User: What is the target, and where does the binder sit on it?

Advisor: It is an ATP-binding cassette domain-containing protein from the Klebsiella/Raoultella group, possibly just one domain. The site is a largely hydrophobic set of strands bordered by helices and loops.

User: Here are the sequences, including the 74-residue minibinder.

Target: MFVPQQPHLPHDLLTHVLTYPCLAKVSNERLESCLKRVGLEHLCPRLNKRQSWGHILSSGEQQRLSFSRILLNIPDLICLDESTSHLDDMTAIDLISTICSELPQSIIMVVTHQKAVIDSLDMKFSIEKHYLNKC

Starting binder: QDDSEEYFIALKISGLKKKELKFQARISDSKDGEDYTYLIVLEFKKKRYKVYLYQNKDDGSLRIVYAESVELSQ

Computed backbone of the complex, before any changes:
């Protein structure tokens, strides 16, 4: 599953935004549980609101919403492309740790400039002038 | 890291044992991959994943441009 820095948030019900693009028939209980896990519990009362969520949510809330989509999809490979860039380092580490504990059979590949996030991971490589250096 | 932040690629594999994962990183051959800079190849759970990365030469920023998977049948 690919997770960009800026998620696609269509103008729709929050339930449809969370299940975008292809998840069918997810219970509100599961949607609320995933929102709570990523620090978006305050959005639970708004599941049936149709809004432009990309204009309403902060950049950090939009990134947290991408992590709720991960929990709903349960992918084998998770690719994070600057997916915590609008979160402070400790929040980013805690969020990735939450995904790891909830999805223990998944691999998370992280591309980021947040060194503290990288230092919390198992294998790391730096990129310098088109060279990939194992740290 | 001349004028931009340093970028990193890292893996979290806490639930999966390292012996169950194959990891390779390759630099694009200009003949084969003009649309990407790096190719990351992962093999686990009988699948091969290919993740294609592009590094902007002007600011050094890195992004994932494409990903694919194939079942290992052999």
């Amino acid at each position: 599953m690919f997770v960009p820095q800026q998620p696609h948030l269509p103008h729709d019900l929050l339930t449809h935004v969370l299940t975008y693009p292809c998840l069918a028939k997810v219970s509100n209980e599961r949607l609320e549980s995933c929102l709570k896990r990523v620090g978006l519990e305050h959005l639970c009362p708004r599941l049936n609101k149709r809004q432009s969520w990309g204009h309403i949510l902060s950049s950090g809330e939009q990134q947290r919403l991408s992590f709720s989509r991960i929990l709903l999809n349960i992918p084998d490979l998770i690719c994070l492309d600057e997916s915590t860039s609008h979160l402070d380092d400790m929040t980013a580490i805690d969020l990735i740790s939450t995904i790891c504990s909830e999805l223990p059979q998944s691999i998370i590949m992280v591309v980021t400039h947040q060194k503290a996030v990288i230092d919390s991971l198992d294998m790391k490589f730096s990129i310098e002038k088109h060279y990939l250096n194992k740290c | 890291q001349d004028d931009s932040e340093e970028y990193f690629i890292a893996l979290k594999i806490s639930g999966l044992k390292k012996k169950e994962l194959k990891f390779q990183a390759r630099i694009s051959d200009s003949k084969d991959g003009e649309d990407y800079t790096y190719l990351i190849v992962l093999e686990f759970k009988k699948k091969r994943y290919k993740v294609y990365l592009y590094q902007n030469k002007d600011d050094g920023s890195l992004r994932i441009v494409y990903a694919e998977s194939v079942e290992l049948s052999q």

How do they fit together?

Advisor: The binder's first strand forms backbone hydrogen bonds with target segments Ile108 to Thr112 and Asp122 to Phe125. None of these binders has been made or assayed, so every structure and outcome is a prediction. Each variant is compared with the baseline, the best design so far.

User: Do Leu16→Met, Tyr38→Gln and Lys45→Ser favour binding or disfavour it?

Advisor: They are predicted to disfavour it. In the binder's loops, Met16 leaves target Ile107, and Ser45 loses the salt bridge to target Asp76. On the third strand, Gln38 only grazes target Ile127, where tyrosine packed against it and His130. Any of these losses could contribute.

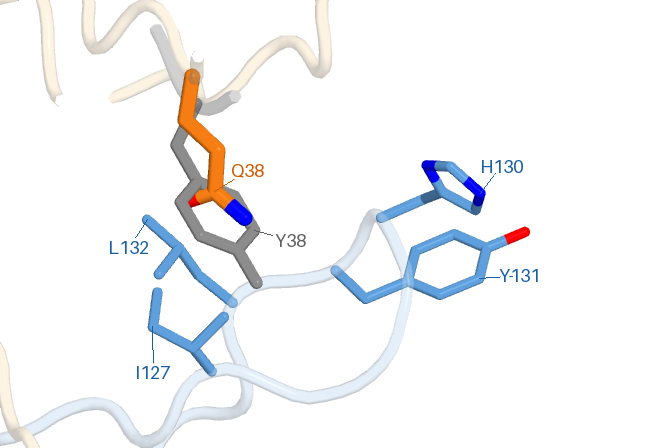
Tyr38→Gln near target Ile127 and His130, with the old side chain gray, the new one orange and target residues blue. Only one of the repeated predictions is pictured each time, with dashes for its possible hydrogen bonds; the description keeps to bonds found in a majority of the models.

User: Would Lys12→Arg with Tyr49→Ser count as affinity-maturing?

Advisor: No, predicted affinity erodes. Arg12 keeps lysine's first-strand contacts and adds a salt bridge to target Asp122, but Ser49, on the fourth strand, hardly reaches target Leu77. Losing the tyrosine's packing there may outweigh the new charge pair.

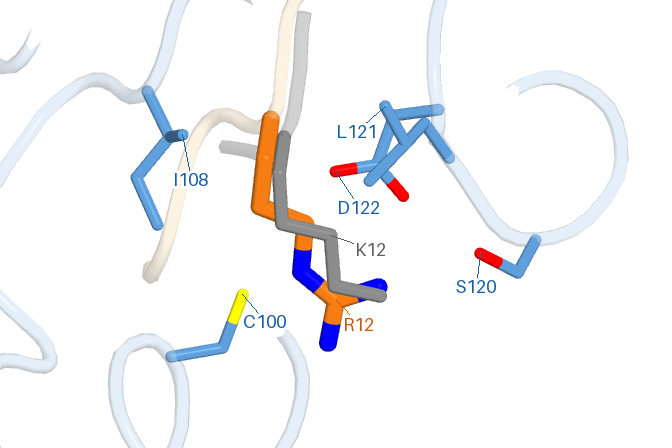
Lys12→Arg beside target Cys100, Ile108, Leu121 and Asp122.

User: Is the binder improved by Ile64→Lys?

Advisor: It appears not; predicted binding is far worse. On the fifth strand, isoleucine nestles against target Phe2, Cys79, Asp81 and Val111. With lysine the complex cannot be modelled reliably, probably because a charge suits this mostly nonpolar patch poorly.

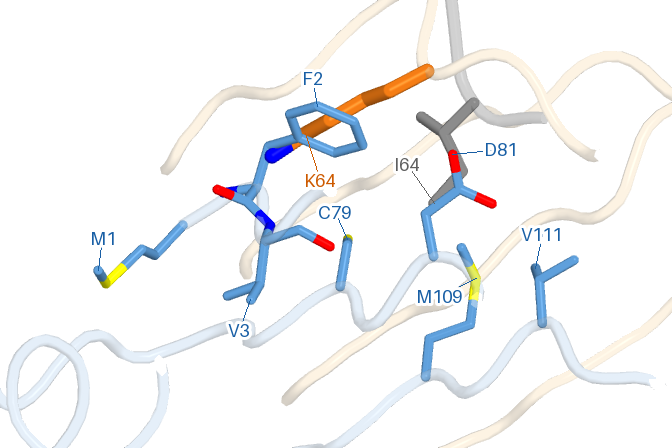
Ile64→Lys laid onto the earlier pose, near target Phe2, Cys79, Asp81 and Val111.

User: Do Leu16→Phe, Phe44→Leu and Lys45→Phe help binding or hinder it?

Advisor: They hinder it in the model. Phe16 trades target Ile107 for Gln105. Leu44, on the third strand, keeps target Ile107 but loses Asp76 and Leu77, while Phe45 finds no lasting partner. Thinner coverage of this edge is a plausible cause.

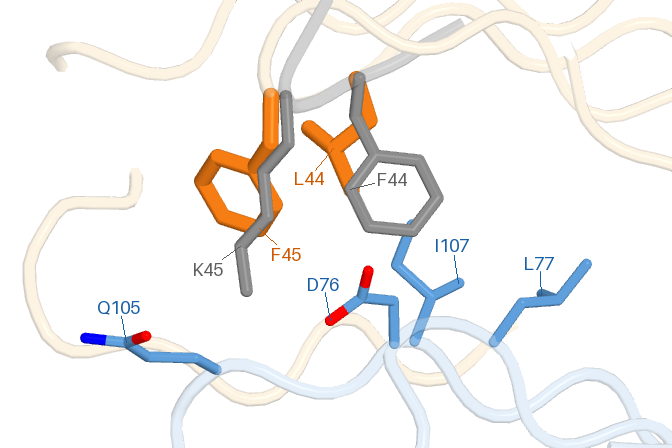
Phe44→Leu and Lys45→Phe near target Asp76, Leu77, Gln105 and Ile107.

User: Does Lys45→His alone mature affinity?

Advisor: No, predicted affinity stays about flat. Histidine still rests against target Gln105, but loses the hydrogen bond to its backbone and the salt bridge to Asp76. Those polar links seem dispensable. The starting design remains the baseline.

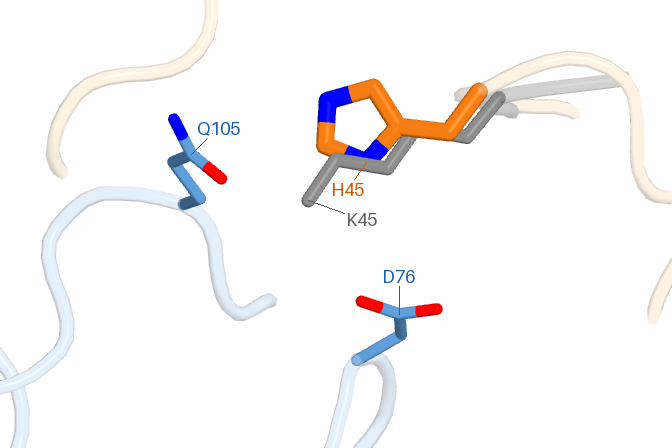
Lys45→His beside target Asp76 and Gln105.

User: Is the binder improved by Ala10→Leu with Leu11→Met?

Advisor: It appears so; predicted binding improves, and both carry forward. These first-strand positions keep their backbone hydrogen bonds. Leu10 adds target Val117 to alanine's contacts with Ile118, Leu121 and Lys124, while Met11 keeps target Met109 but stops packing against Met123. Fuller hydrophobic filling by Leu10 may explain the gain, though neither substitution is tried alone.

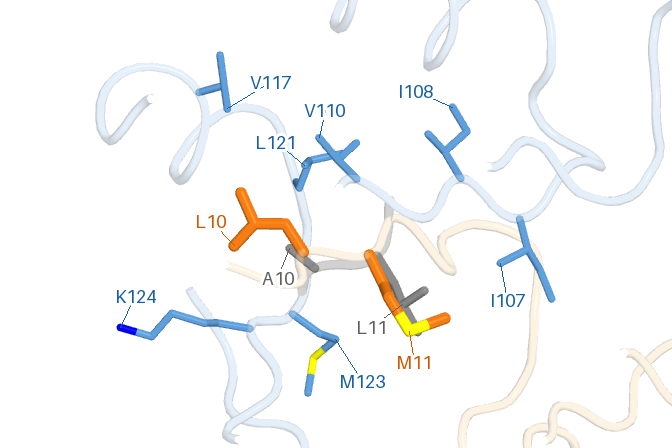
Ala10→Leu and Leu11→Met among target Val110, Val117, Leu121 and Met123.

User: Do Glu5→Ala and Arg63→Lys favour binding?

Advisor: They strongly disfavour it, by prediction. Ala5, in the opening loop, loses glutamate's contact with target His113, and binder Phe8 loses its backbone bond to target Thr112. Position 63, on the fifth strand, only brushes target Asp81 either way. A loosened start to the first strand is the likelier explanation.

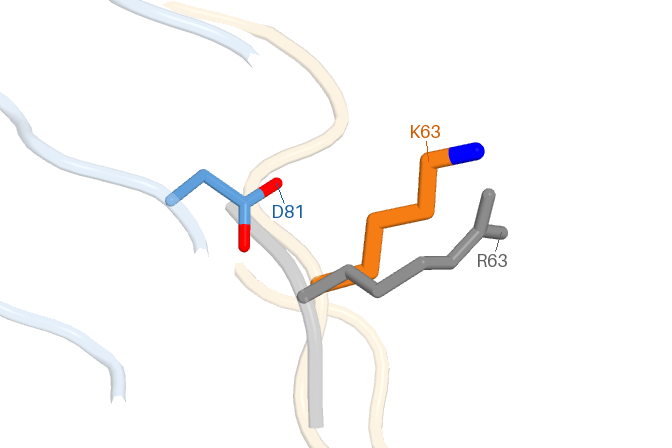
Arg63→Lys near target Asp81.

User: Would Leu10→Val with Ala67→Ile be affinity-maturing?

Advisor: No, computed affinity falls. Ile67, on the fifth strand, makes new contacts with target Phe2 and Cys79, but the shorter Val10 no longer reaches target Val117. That fits a preference for leucine at 10, without isolating it.

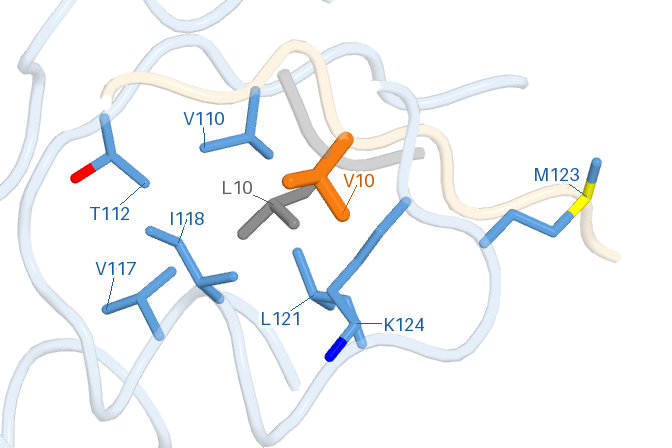
Leu10→Val among target Val117, Ile118, Leu121 and Lys124.

User: Does Val51→Thr improve the binder?

Advisor: It appears not; predicted binding worsens sharply. Valine, on the fourth strand, lies against target Cys79 and Met109, and threonine yields no dependable pose. The two are nearly the same shape, so the likely cost is burying a hydroxyl among nonpolar groups.

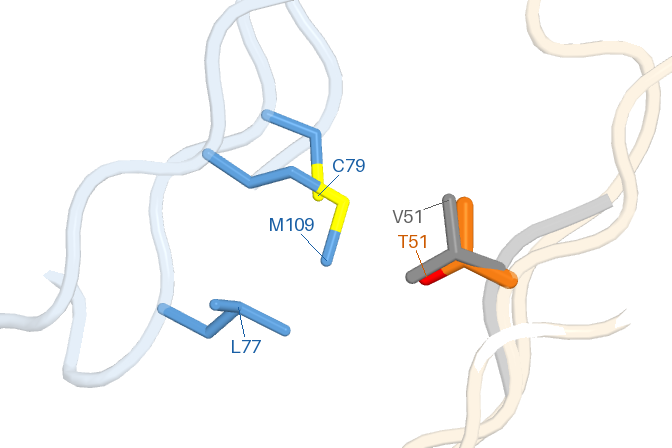
Val51→Thr near target Leu77, Cys79 and Met109.

User: Does Phe44→His favour binding or disfavour it?

Advisor: It is expected to disfavour it greatly. Both rings touch target Ile107, so local contacts explain little, although distant binder Phe8 loses several partners. Histidine may be too polar for this spot.

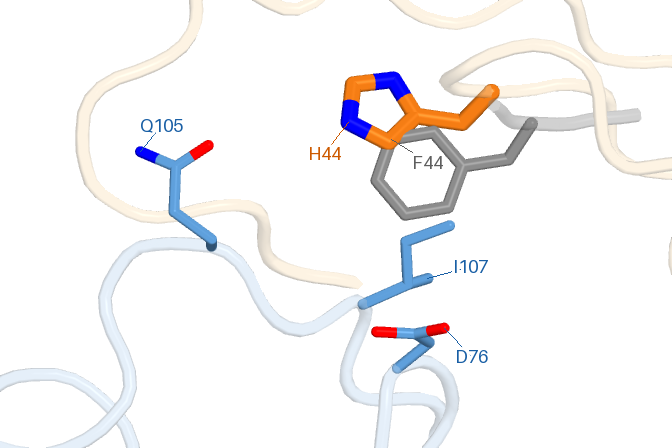
Phe44→His beside target Asp76, Gln105 and Ile107.

User: Would Phe8→Thr mature affinity?

Advisor: No, predicted affinity drops steeply. Phenylalanine bonds to target Thr112 through its backbone and packs against His113, Lys115, Ile118 and Lys124. Threonine merely skims target Phe125 and Ser126, and the binder shifts. The large ring probably anchors the first strand.

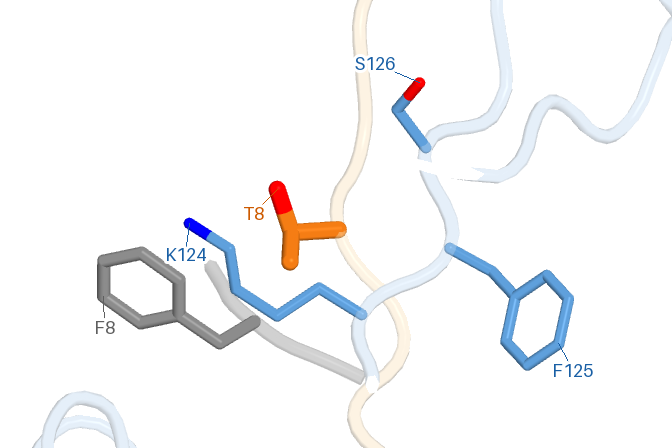
Phe8→Thr near target Lys124, Phe125 and Ser126, with the old binder laid onto the new pose.

User: Is the binder improved by Leu10→Ala with Phe23→Ile?

Advisor: It appears not; modelled binding worsens. Ala10 loses target Val117 and Lys124. In a binder loop, Ile23 makes only glancing contacts where phenylalanine lay against target Phe125 and Leu132. Both smaller side chains give up packing, so either could be responsible.

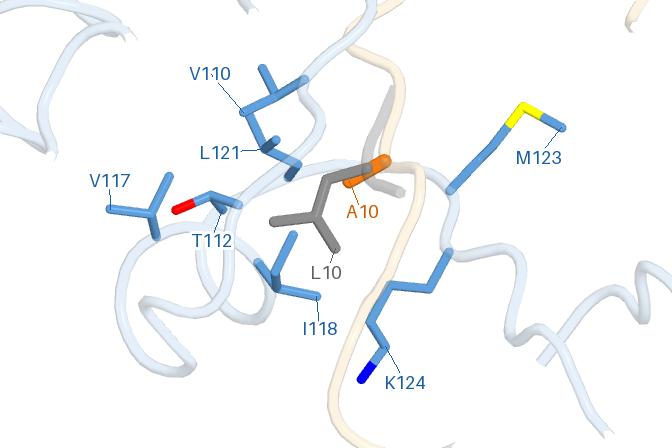
Leu10→Ala among target Val117, Ile118, Leu121 and Lys124.

User: Do Glu5→Asp and Tyr38→Gly help or hinder binding?

Advisor: They are predicted to hinder it. Asp5 keeps the charge but loses target His113, perhaps through shorter reach. Gly38 has no side chain to cover target Ile127, and glycine also tends to destabilize strands.

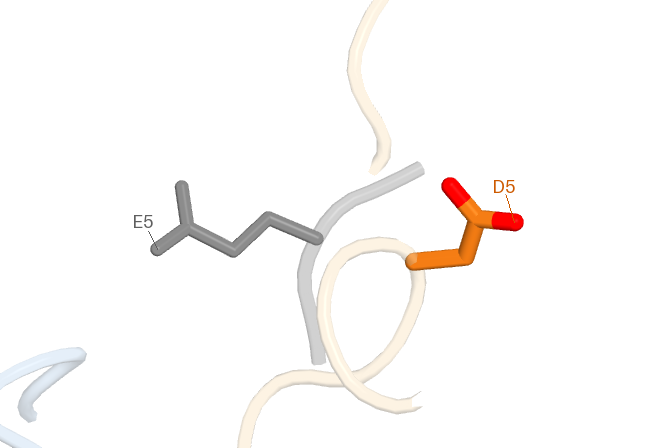
Glu5→Asp, with the old binder laid onto the new pose and no target residue close enough to draw.

User: Is Glu5→Gln alone affinity-maturing?

Advisor: No, it erodes predicted affinity. Glutamine matches glutamate's length, yet also loses target His113, as does binder Phe8. Together with the alanine and aspartate variants, this suggests that both charge and reach matter.

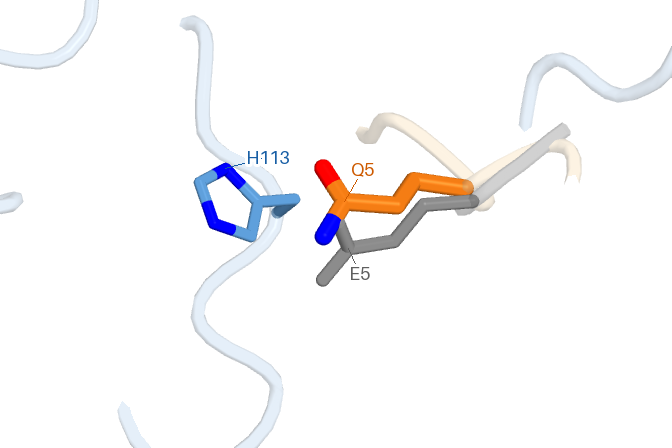
Glu5→Gln near target His113.

User: Does Gln55→Arg improve the binder?

Advisor: It appears so in the predictions, and it joins the baseline. On the fourth strand, glutamine has no lasting target contact and arginine only grazes target Ile127, which hardly explains the gain. The effect may be indirect, as binder Tyr7, Ile9 and Met11 pick up target Glu82, Val111 and Phe125, respectively.

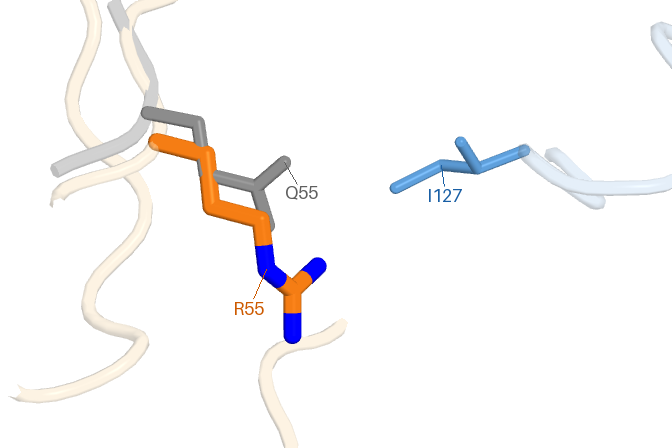
Gln55→Arg near target Ile127.

User: Do Lys12→Phe and Ile64→Thr favour binding?

Advisor: They disfavour it heavily in the model. Phe12 keeps its backbone bond to target Ile108 but cannot replace lysine's hydrogen bonds to the backbone of target Pro104 and Ser106. Thr64 loses target Cys79 and Val111. Each plausibly mismatches its surroundings, though their effects cannot be separated.

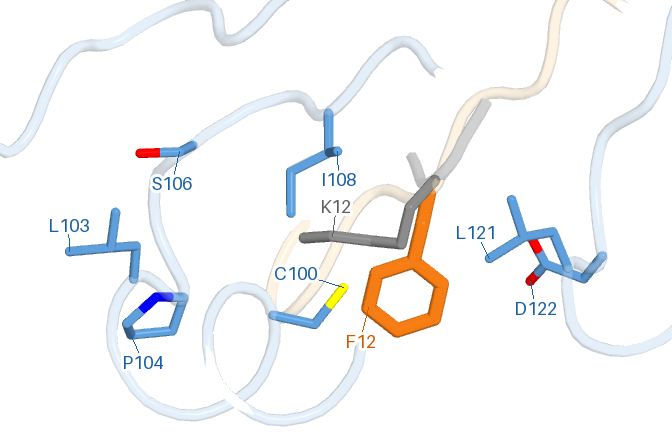
Lys12→Phe among target Cys100, Pro104, Ser106 and Ile108.

User: Would Ala25→Pro, Tyr38→Phe and Ile40→Met be affinity-maturing?

Advisor: Yes, predicted affinity rises, and all three are kept. Pro25 holds target Phe125, adds Leu132 and may stiffen its loop. Phe38 retains target Ile127, so the hydroxyl seems unnecessary. Met40, on the third strand, meets target Met109 and Phe125 just as isoleucine does. No single substitution can take the credit.

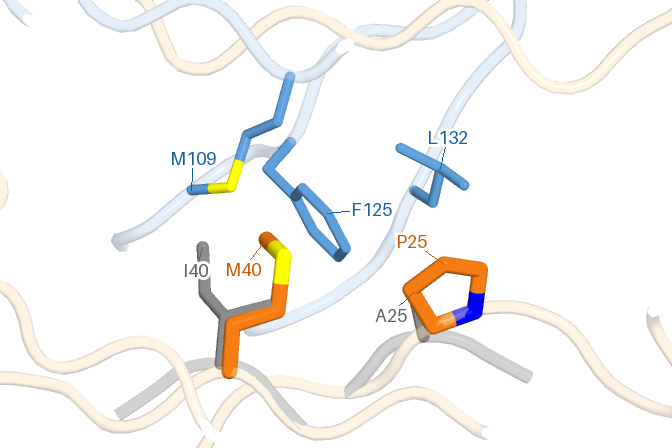
Ile40→Met and Ala25→Pro beside target Met109, Phe125 and Leu132.

User: Which design is best overall?

Advisor: That last variant, which is predicted to bind far better than the start, with a confidently modelled interface. It carries Ala10→Leu, Leu11→Met, Ala25→Pro, Tyr38→Phe, Ile40→Met and Gln55→Arg.

Final binder: QDDSEEYFILMKISGLKKKELKFQPRISDSKDGEDYTFLMVLEFKKKRYKVYLYRNKDDGSLRIVYAESVELSQ

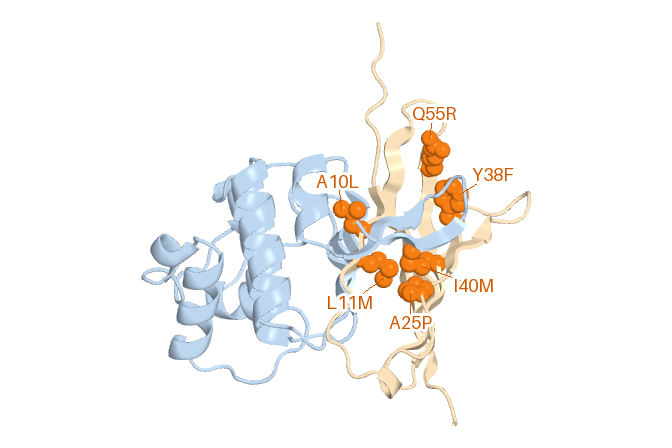
The final complex, with the target pale blue, the binder pale orange and side chains that differ from the start as orange spheres.

User: What does this target want from a binder?

Advisor: The predictions favour a first strand paired with the target's backbone and backed by hydrophobic packing. Single substitutions give the firmest evidence, supporting binder Phe8 against target His113 and Ile118, Phe44 against target Ile107, Val51 against target Cys79 and Met109, and Ile64 against target Phe2 and Val111. They also favour glutamate at binder position 5 and, for less clear reasons, arginine at 55.

Combined variants more tentatively support leucine at binder position 10, lysine at 12, an aromatic ring at 38, and nonpolar residues at 11, 25 and 40. The salt bridge from binder Lys45 looks optional. The predictions argue mainly against shrinking the anchoring side chains or putting polar or charged groups at binder positions 8, 44, 51 and 64.